# Editing a nanobody against a bacterial PIN domain protein

The target is a bacterial PIN domain protein.

Target sequence: MYLIDTNIFLEVLLDQERSAECQELLETLQDREVLFYVSSFTIHSIEVILERNELYEPLVDFLYDIHKTKGLKRFDTDTLEEMEAIKLAQKSSLDCDDAIQYYICKTYNFKIVSFDNHFDSTDVERIEPKDVFTPPAPFSSC

Starting nanobody, numbered sequentially along the chain: QVQLQESGGGLVQAGGSLRLSCAASGNFLSRAIMGWYRQAPGKEREFVAAISLIGKTNYADSVKGRFTISRDNAKNTVYLQMNSLKPEDTAVYYCASGYGRYWGQGTQVTVSS

Predicted complex (target, then binder):
Amino acid sequence: MYLIDTNIFLEVLLDQERSAECQELLETLQDREVLFYVSSFTIHSIEVILERNELYEPLVDFLYDIHKTKGLKRFDTDTLEEMEAIKLAQKSSLDCDDAIQYYICKTYNFKIVSFDNHFDSTDVERIEPKDVFTPPAPFSSC
Amino acid sequence: QVQLQESGGGLVQAGGSLRLSCAASGNFLSRAIMGWYRQAPGKEREFVAAISLIGKTNYADSVKGRFTISRDNAKNTVYLQMNSLKPEDTAVYYCASGYGRYWGQGTQVTVSS
């Protein structure tokens, strides 16, 4: 099971340096054999960022994509779970931004898909998009 | 699952202008980054221009200052304004998304001297 970190979506949405490999991973979310999660924290973070860029119609489209993507499940945390996440982060080298993602991955035994190397100092396994994606390139099969 | 449909190609004299359009539909994340490639006879496809969701643009050196890419997110349409056209710009122009994962059928642009 994988949790997709916020920076993976932002690479594509904001056309950042590693956007192409993130795009390749996000294409696999329609594959029913692999199940991924996205936290409500990540979704709300993207909402704020797209609103700040005045991208209201794209935001609606993004949320619809998330809703329709069969290989992707939304993971909600409640207030008590988020309180526990903050306490856990204070006992580790993680900052508060990573706390919720770490809590989910530790509690439910998920790997995190992220470019944030702060997770490397934790007991949560971090993996990058290219290492999740298996050998056949999407375009070579045709 | 992205569909791309180009329009606006044709014959134009050197120094002229032409505007290409690409209507896009399908999975949003797969079309967040849109662009244009071209293929001249006997040559490989080459990158022309790309535009991100937030309007960040990138151009091939051979077209900088002459071509302008833009998008209308409400219409799911990407445009390529081609000015100061040269015979060397003659090619089939392809709309693309997902860093070349999805392609349109192409539209012919012919620049006569």
């Amino acid at each position: 099971m994988y949790l997709i970190d916020t920076n993976i979506f932002l690479e594509v949405l904001l056309d950042q340096e590693r956007s192409a490999e993130c795009q390749e991973l996000l294409e696999t979310l329609q594959d029913r054999e692999v199940l991924f999660y996205v936290s409500s924290f990540t979704i709300h973070s993207i909402e704020v960022i797209l609103e700040r860029n005045e991208l209201y119609e794209p935001l609606v489209d993004f949320l619809y994509d998330i809703h329709k993507t069969k290989g992707l499940k939304r993971f909600d945390t409640d207030t008590l779970e988020e309180m526990e996440a903050i306490k856990l982060a204070q006992k580790s080298s993680l900052d508060c931004d990573d706390a919720i993602q770490y809590y989910i991955c530790k509690t439910y035994n998920f790997k995190i898909v992220s470019f944030d190397n702060h997770f490397d100092s934790t007991d949560v396994e971090r993996i990058e998009p290219k290492d999740v994606f298996t050998p056949p390139a999407p375009f070579s099969s045709c | 699952q992205v569909q791309l449909q180009e329009s606006g190609g044709g014959l134009v004299q050197a120094g002229g202008s032409l505007r290409l359009s690409c209507a896009a539909s399908g999975n949003f994340l797969s079309r967040a980054i849109m662009g244009w490639y071209r293929q001249a006879p006997g040559k490989e496809r080459e990158f022309v221009a790309a535009i991100s969701l937030i309007g960040k643009t990138n151009y091939a050196d051979s077209v900088k200052g002459r071509f302008t890419i833009s998008r209308d997110n409400a219409k799911n349409t990407v445009y390529l304004q081609m000015n100061s056209l040269k015979p060397e710009d003659t090619a089939v122009y392809y709309c693309a998304s997902g860093y070349g994962r999805y392609w349109g059928q192409g539209t012919q642009v012919t620049v006569s001297s």

All the structures here, and every judgment of how an edit affects binding, are computed rather than measured.

## CDR2 beside target Leu55 and Pro58

Step 1 swaps L53F and G100L into the starting design, our initial reference, and the nanobody ends up a far weaker predicted binder. In the reference, binder Leu53 rests on target Leu55 and Pro58, while binder Gly100 has no steady partner. Both edits add bulk, which may not fit, but the variant cannot be placed reliably enough to tell.

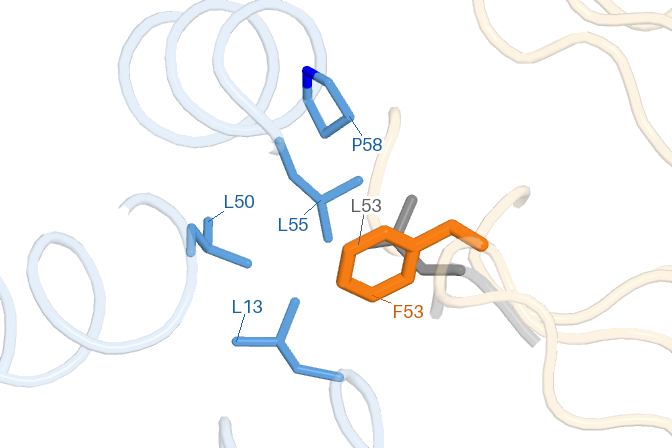
L53F, with the old side chain in gray, the new one in orange, and target Leu13, Leu50, Leu55 and Pro58 in blue. Only one of the repeated predictions is pictured each time, with dashes for its possible hydrogen bonds; the text counts only contacts that most of the models share.

Step 2 pairs N27F with L53I, which in this model appears to leave the nanobody much worse at binding. Phenylalanine cannot reproduce the hydrogen bond from binder Asn27 to target Asp65, and isoleucine branches closer to the backbone than leucine does. Either could matter, as the variant's position on the target is uncertain.

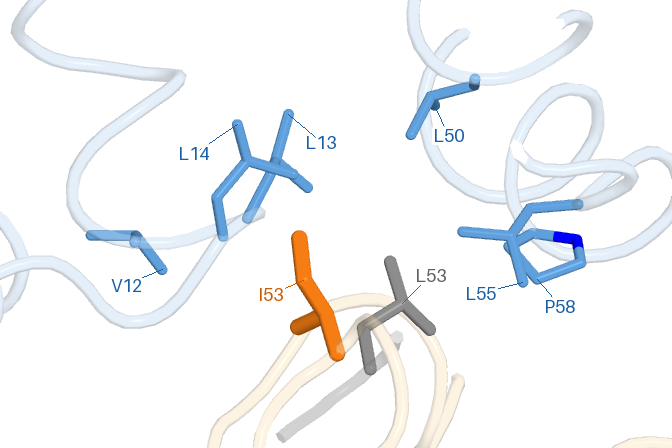
L53I, laid onto the earlier design's pose, with target Leu13, Leu14, Leu55 and Pro58.

## CDR1 and the target's hydrophobic patch

Looking at F28W with Y102D in step 3, the computed verdict is unfavorable. Binder Phe28 lies against target Pro58, Asp61 and Phe62. Tryptophan reaches toward target Phe9, Val12, Leu13 and Leu26, while neighboring binder Leu29 loses target Leu13 and Phe62, as though crowded out. Binder Asp102 also gives up the tyrosine's hydrogen bond and packing with target Glu27.

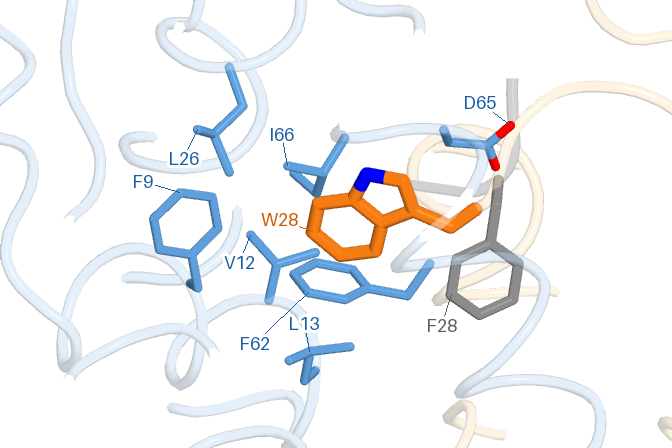
F28W among target Phe9, Val12, Leu13, Leu26 and Phe62.

Step 4 makes F28S and L29N, and the modelled affinity is seemingly far below that of the reference. Binder Leu29 normally nestles against target Phe9, Leu13 and Phe62, sharing the last with binder Phe28. Small polar side chains would cover this greasy surface poorly, which may be why no convincing complex emerges.

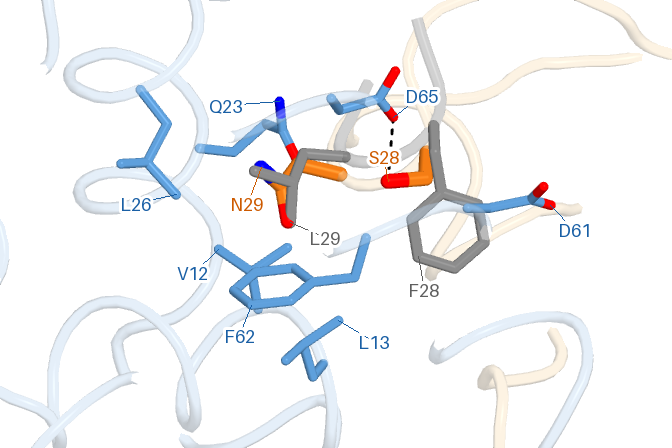
L29N and F28S with target Val12, Leu13, Asp61, Phe62 and Asp65.

Where S30H and Y99I are made, in step 5, predicted affinity slips. Binder His30 touches target Glu27 without the serine's hydrogen bond, and binder Tyr102 loses its own bond to that glutamate. Binder Ile99 still meets target Ala20 but lacks the tyrosine's hydrogen bonds to target Asp15 and Ser19. The lost polar contacts are a plausible cause.

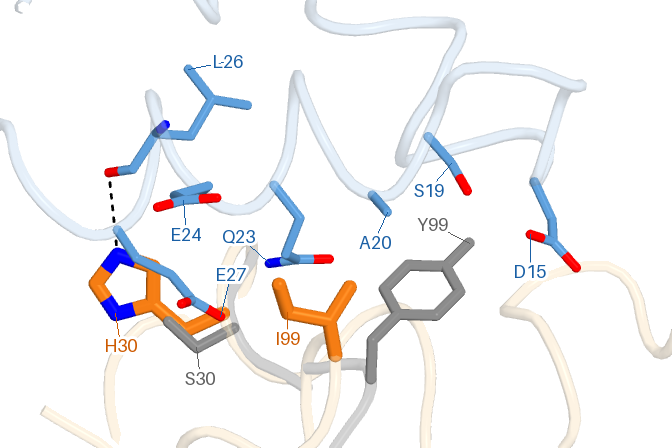
Y99I and S30H with target Asp15, Ser19, Ala20 and Glu27.

The bottom line on step 6, L29H with S52K, is much poorer predicted binding. A lysine replacing binder Ser52 could in principle suit the adjacent target Asp15, but histidine brings a polar ring to the leucine's hydrophobic site. There is no dependable pose to show what either does.

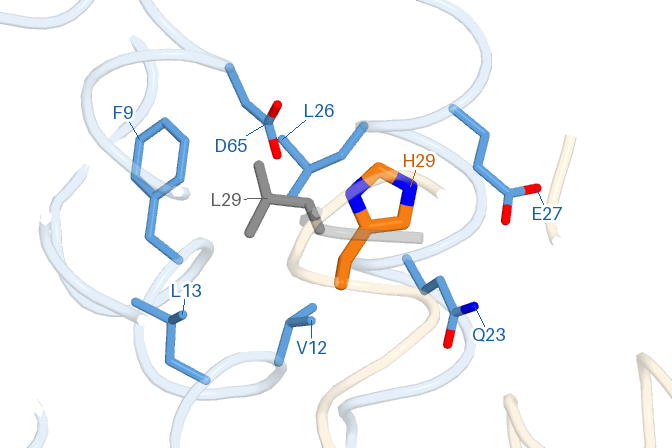
L29H with target Phe9, Val12, Leu13 and Leu26.

Swap in L29A and S52L for step 7, and the nanobody is expected to bind far more weakly. Alanine removes most of the side chain that meets target Phe9, Leu13 and Phe62, and binder Leu52 offers only hydrocarbon to target Asp15. This is a chemical guess, since the model again settles on no clear arrangement.

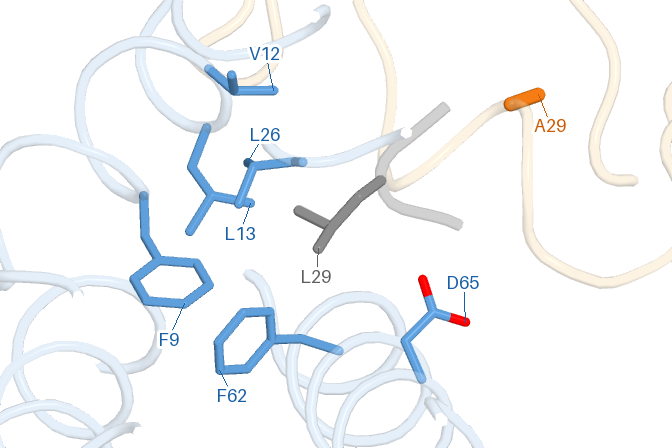
L29A, laid onto the earlier design's pose, with target Phe9, Leu13 and Phe62.

## Around target Glu27 and Asp15

In this model, step 8's S30F and I33S appear to leave the nanobody better at binding. Binder Phe30 trades the serine's hydrogen bond to target Glu27 for packing along the target helix at Gln23, Leu26, Glu27 and Gln30. Binder Ser33 adds a hydrogen bond to target Asp15, which isoleucine could only lean on. Together these seem to outweigh the losses, including bonds from binder Asn27 to target Asp65 and from the binder's Leu29 backbone to target Gln23. Both edits enter the reference.

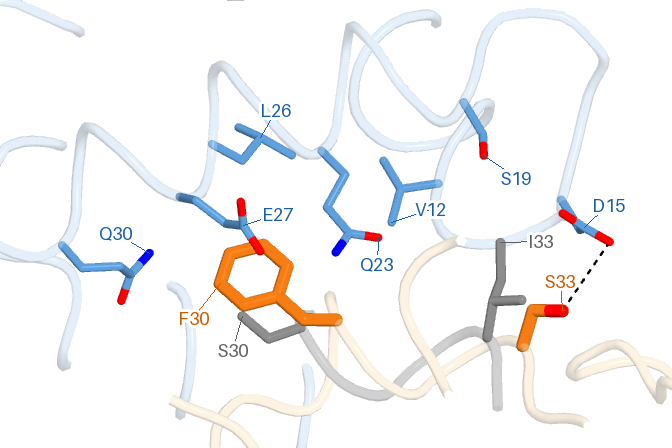
S30F and I33S with target Asp15, Gln23, Leu26, Glu27 and Gln30.

For R31K with S52E in step 9, the predicted verdict is unfavorable. Binder Arg31 only grazes target Asp61, and lysine finds no lasting partner. Binder Glu52 replaces a glancing serine contact with a negative charge close to target Asp15, so repulsion is a likely contributor. Binder Leu29 also loses its backbone bond to target Asp65.

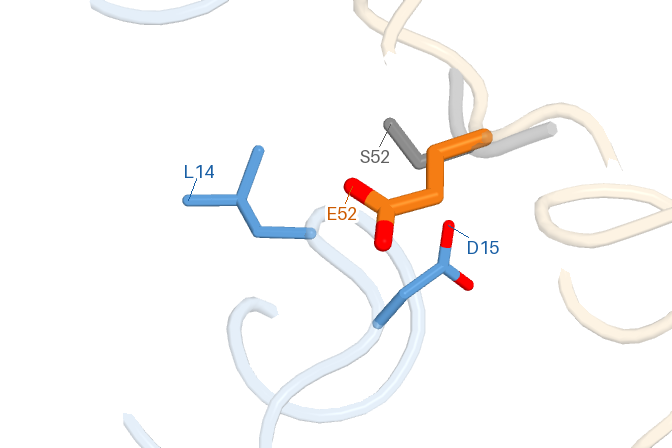
S52E beside target Leu14 and Asp15.

Step 10's variant, L53V with Y99R, seemingly has far lower computed affinity than the reference. Binder Arg99 exchanges the tyrosine's contacts with target Ser19 and Ala20 for a salt bridge to target Asp15 and bonds to the nearby backbone. But the nanobody shifts: its Val53 leaves target Leu55 and Pro58 for Leu13, and its Phe28 loses target Leu13, Pro58 and Asp61. The salt bridge apparently cannot repay that packing.

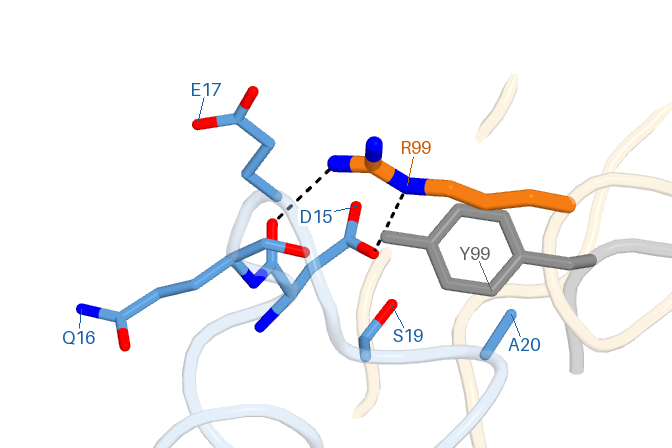
Y99R with target Asp15, Gln16, Ser19 and Ala20.

Where step 11 makes F28A and F30H, modelled affinity falls steeply. Alanine removes the ring lying on target Pro58 and Phe62, and histidine offers a smaller, more polar ring to the helix around target Leu26. Lost hydrophobic coverage is a reasonable suspicion, though the complex is too uncertain to inspect.

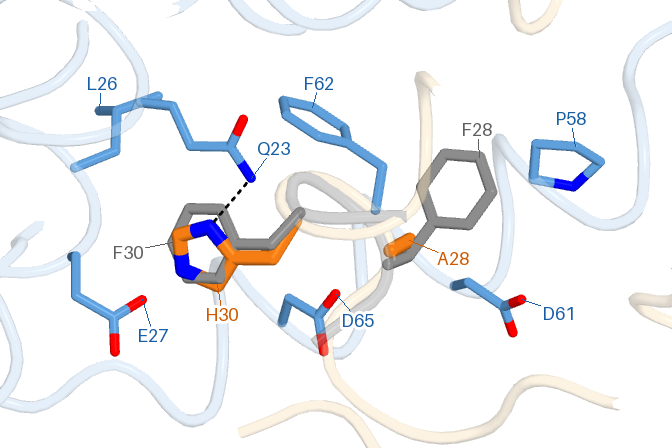
F30H and F28A with target Leu26, Glu27, Pro58 and Phe62.

Step 12, F30S with Y99S, comes down to much poorer predicted binding. Binder Ser30 keeps none of the phenylalanine's helix contacts. The nanobody moves, its Ser99 meets target Glu24 and Glu27 in place of Asp15, Ser19 and Ala20, and its Arg101 forms a salt bridge with target Glu24. These new contacts seem a poor substitute for the aromatic rings.

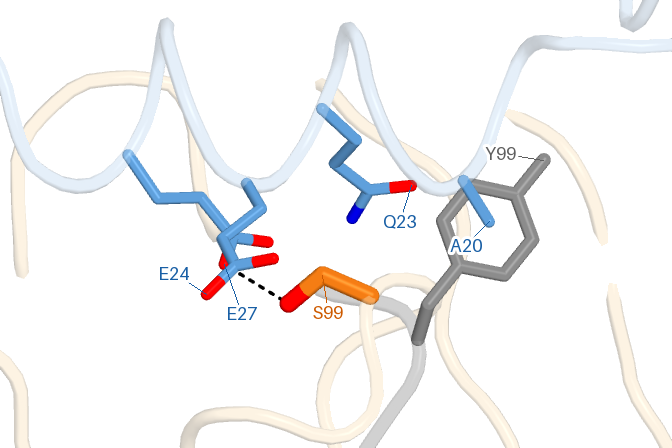
Y99S, with the old binder laid onto the new pose, beside target Ala20, Gln23, Glu24 and Glu27.

Swap in F28W and S33D at step 13, and the prediction is a far weaker binder. Tryptophan again reaches target Val12 and Leu26, while binder Leu29 loses target Leu13, Phe62 and its backbone bond to Asp65. The recurrence supports the crowding idea. Binder Asp33 also drops the serine's hold on target Asp15, as one might expect of like charges.

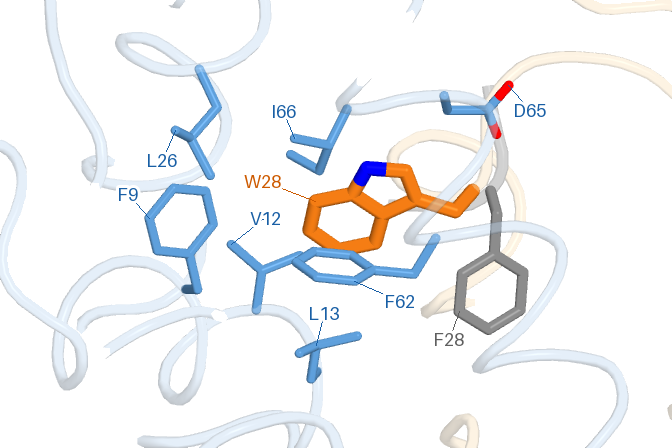
F28W with target Val12, Leu13, Leu26, Phe62 and Asp65.

In this model, F30P and S33G, tried in step 14, appear to leave the nanobody worse at binding. Of the helix surface that phenylalanine covers, binder Pro30 retains only target Gln23. Binder Gly33 has no hydroxyl for target Asp15 and loses touch with it. Most of the contacts gained in step 8 are thus undone.

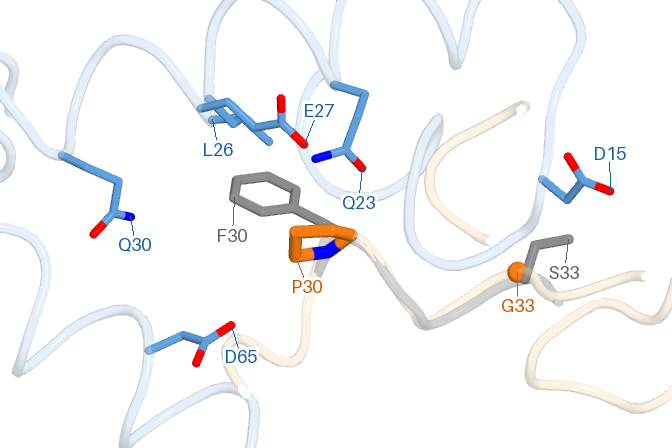
F30P and S33G with target Asp15, Gln23, Leu26 and Glu27.

Looking at step 15, N27R with S33N, the computed verdict is strongly unfavorable. Binder Arg27 keeps the asparagine's hydrogen bond to target Gln30 and adds bonds to target Thr69 and the Lys68 backbone. Binder Asn33, however, merely brushes target Asp15. Losing the serine's bond there may matter, but the contacts do not explain so large a drop.

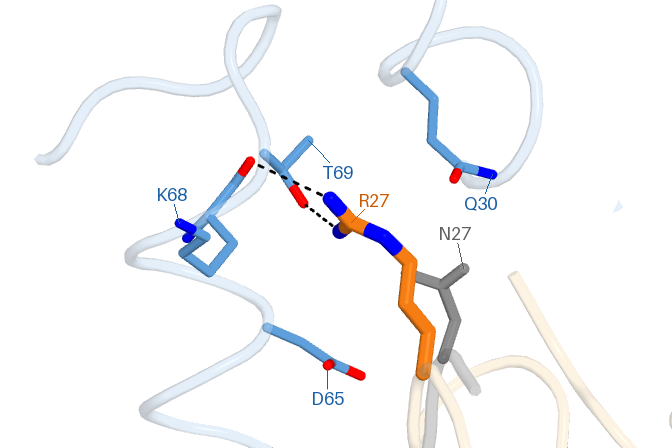
N27R with target Gln30, Asp65, Lys68 and Thr69.

Step 16 combines A32V and S52R, and predicted affinity is seemingly higher than that of the reference. Binder Val32 extends the alanine's contact with target Leu13 to Val12. Binder Arg52 forms a salt bridge with target Asp15, which serine scarcely reaches, and binder Ile54 picks up target Leu14 and Leu55. The contrast with S52E suggests that charge matters, though neither edit is tested alone. Both join the reference.

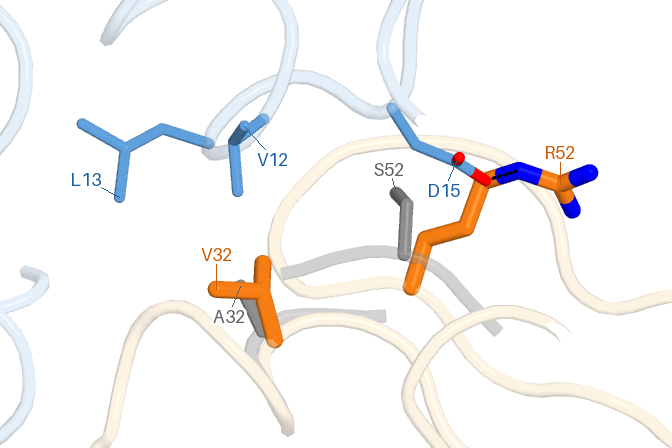
A32V and S52R with target Val12, Leu13 and Asp15.

## CDR3 alongside CDR1

Where S33T and G100P are made, in step 17, modelled affinity climbs. Binder Thr33 keeps the serine's hydrogen bond and packing with target Asp15, and binder Pro100, like glycine, has no steady target contact. Binder Gly98 loses a backbone bond to target Gln23, and binder Tyr99 its packing against target Asp15, so contacts do not explain the gain. Stiffer loops are one possibility. This variant becomes the reference.

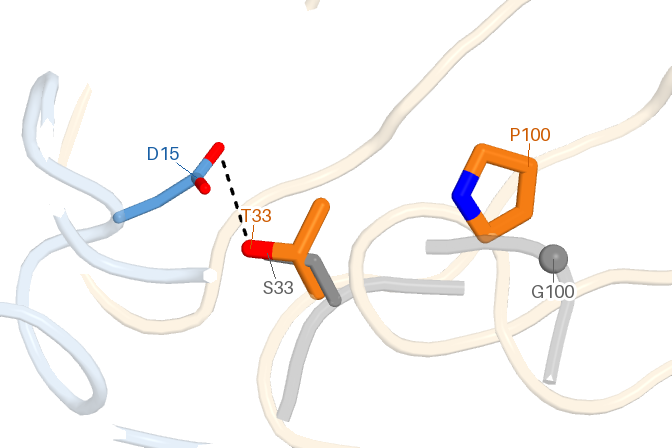
S33T and G100P with target Asp15.

The bottom line on F30V with Y102E, step 18, is far poorer predicted binding. Binder Val30 makes a backbone bond to target Gln23, but of the phenylalanine's packing it keeps only target Glu27. Binder Glu102 abandons the tyrosine's contacts with that glutamate, perhaps through repulsion, and binder Arg101 stops resting against it too.

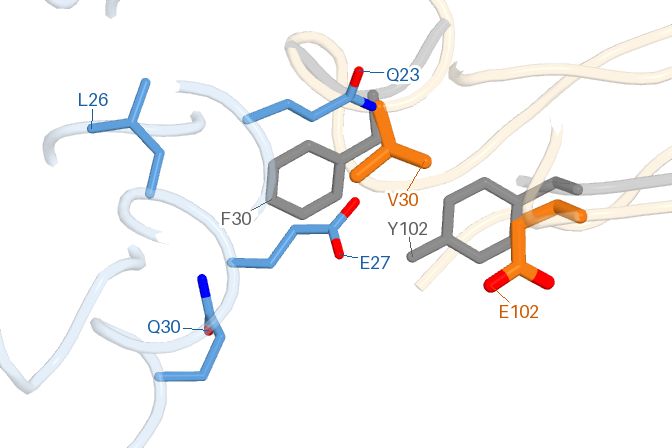
F30V and Y102E with target Gln23, Leu26, Glu27 and Gln30.

## The whole interface

The best design is the step 17 variant, carrying S30F, A32V, I33T, S52R and G100P relative to the start. It is predicted to bind far better than the starting nanobody, and its interface is modelled with confidence.

Final sequence: QVQLQESGGGLVQAGGSLRLSCAASGNFLFRVTMGWYRQAPGKEREFVAAIRLIGKTNYADSVKGRFTISRDNAKNTVYLQMNSLKPEDTAVYYCASGYPRYWGQGTQVTVSS

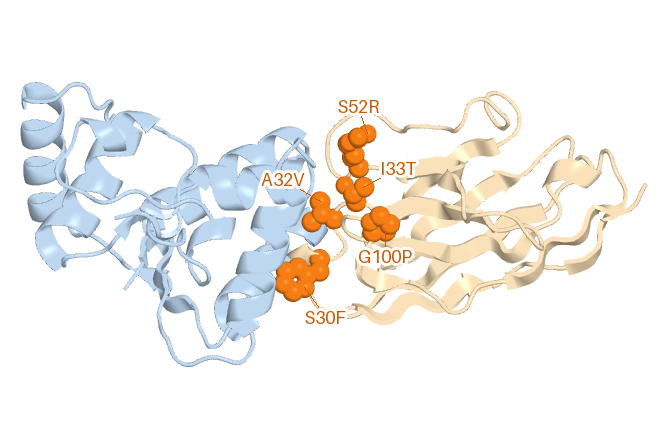
The final complex, with the target in pale blue, the binder in pale orange, and side chains that differ from the start as orange spheres.

Because the edits come in pairs, preferences at single positions are inferences. The predictions favor a hydrophobic CDR1, with binder Phe28, Leu29 and Val32 covering the patch around target Val12, Leu13 and Phe62, and binder Phe30 lying along the helix at target Leu26. In CDR2, they favor keeping Leu53 against target Leu55 and Pro58.

The target's acidic residues appear to want complementary partners. For target Asp15, that means a small hydroxyl side chain at binder position 33 and arginine at 52. For target Glu27, it means binder Arg101 and Tyr102. Elsewhere in CDR3, the best design keeps Tyr99 against target Ala20 and accommodates proline at binder position 100.

The predictions argue against small or polar replacements at binder positions 28 to 30, tryptophan at 28, and acidic side chains at 33, 52 or 102. They also disfavor gaining a salt bridge at the expense of the CDR1 packing.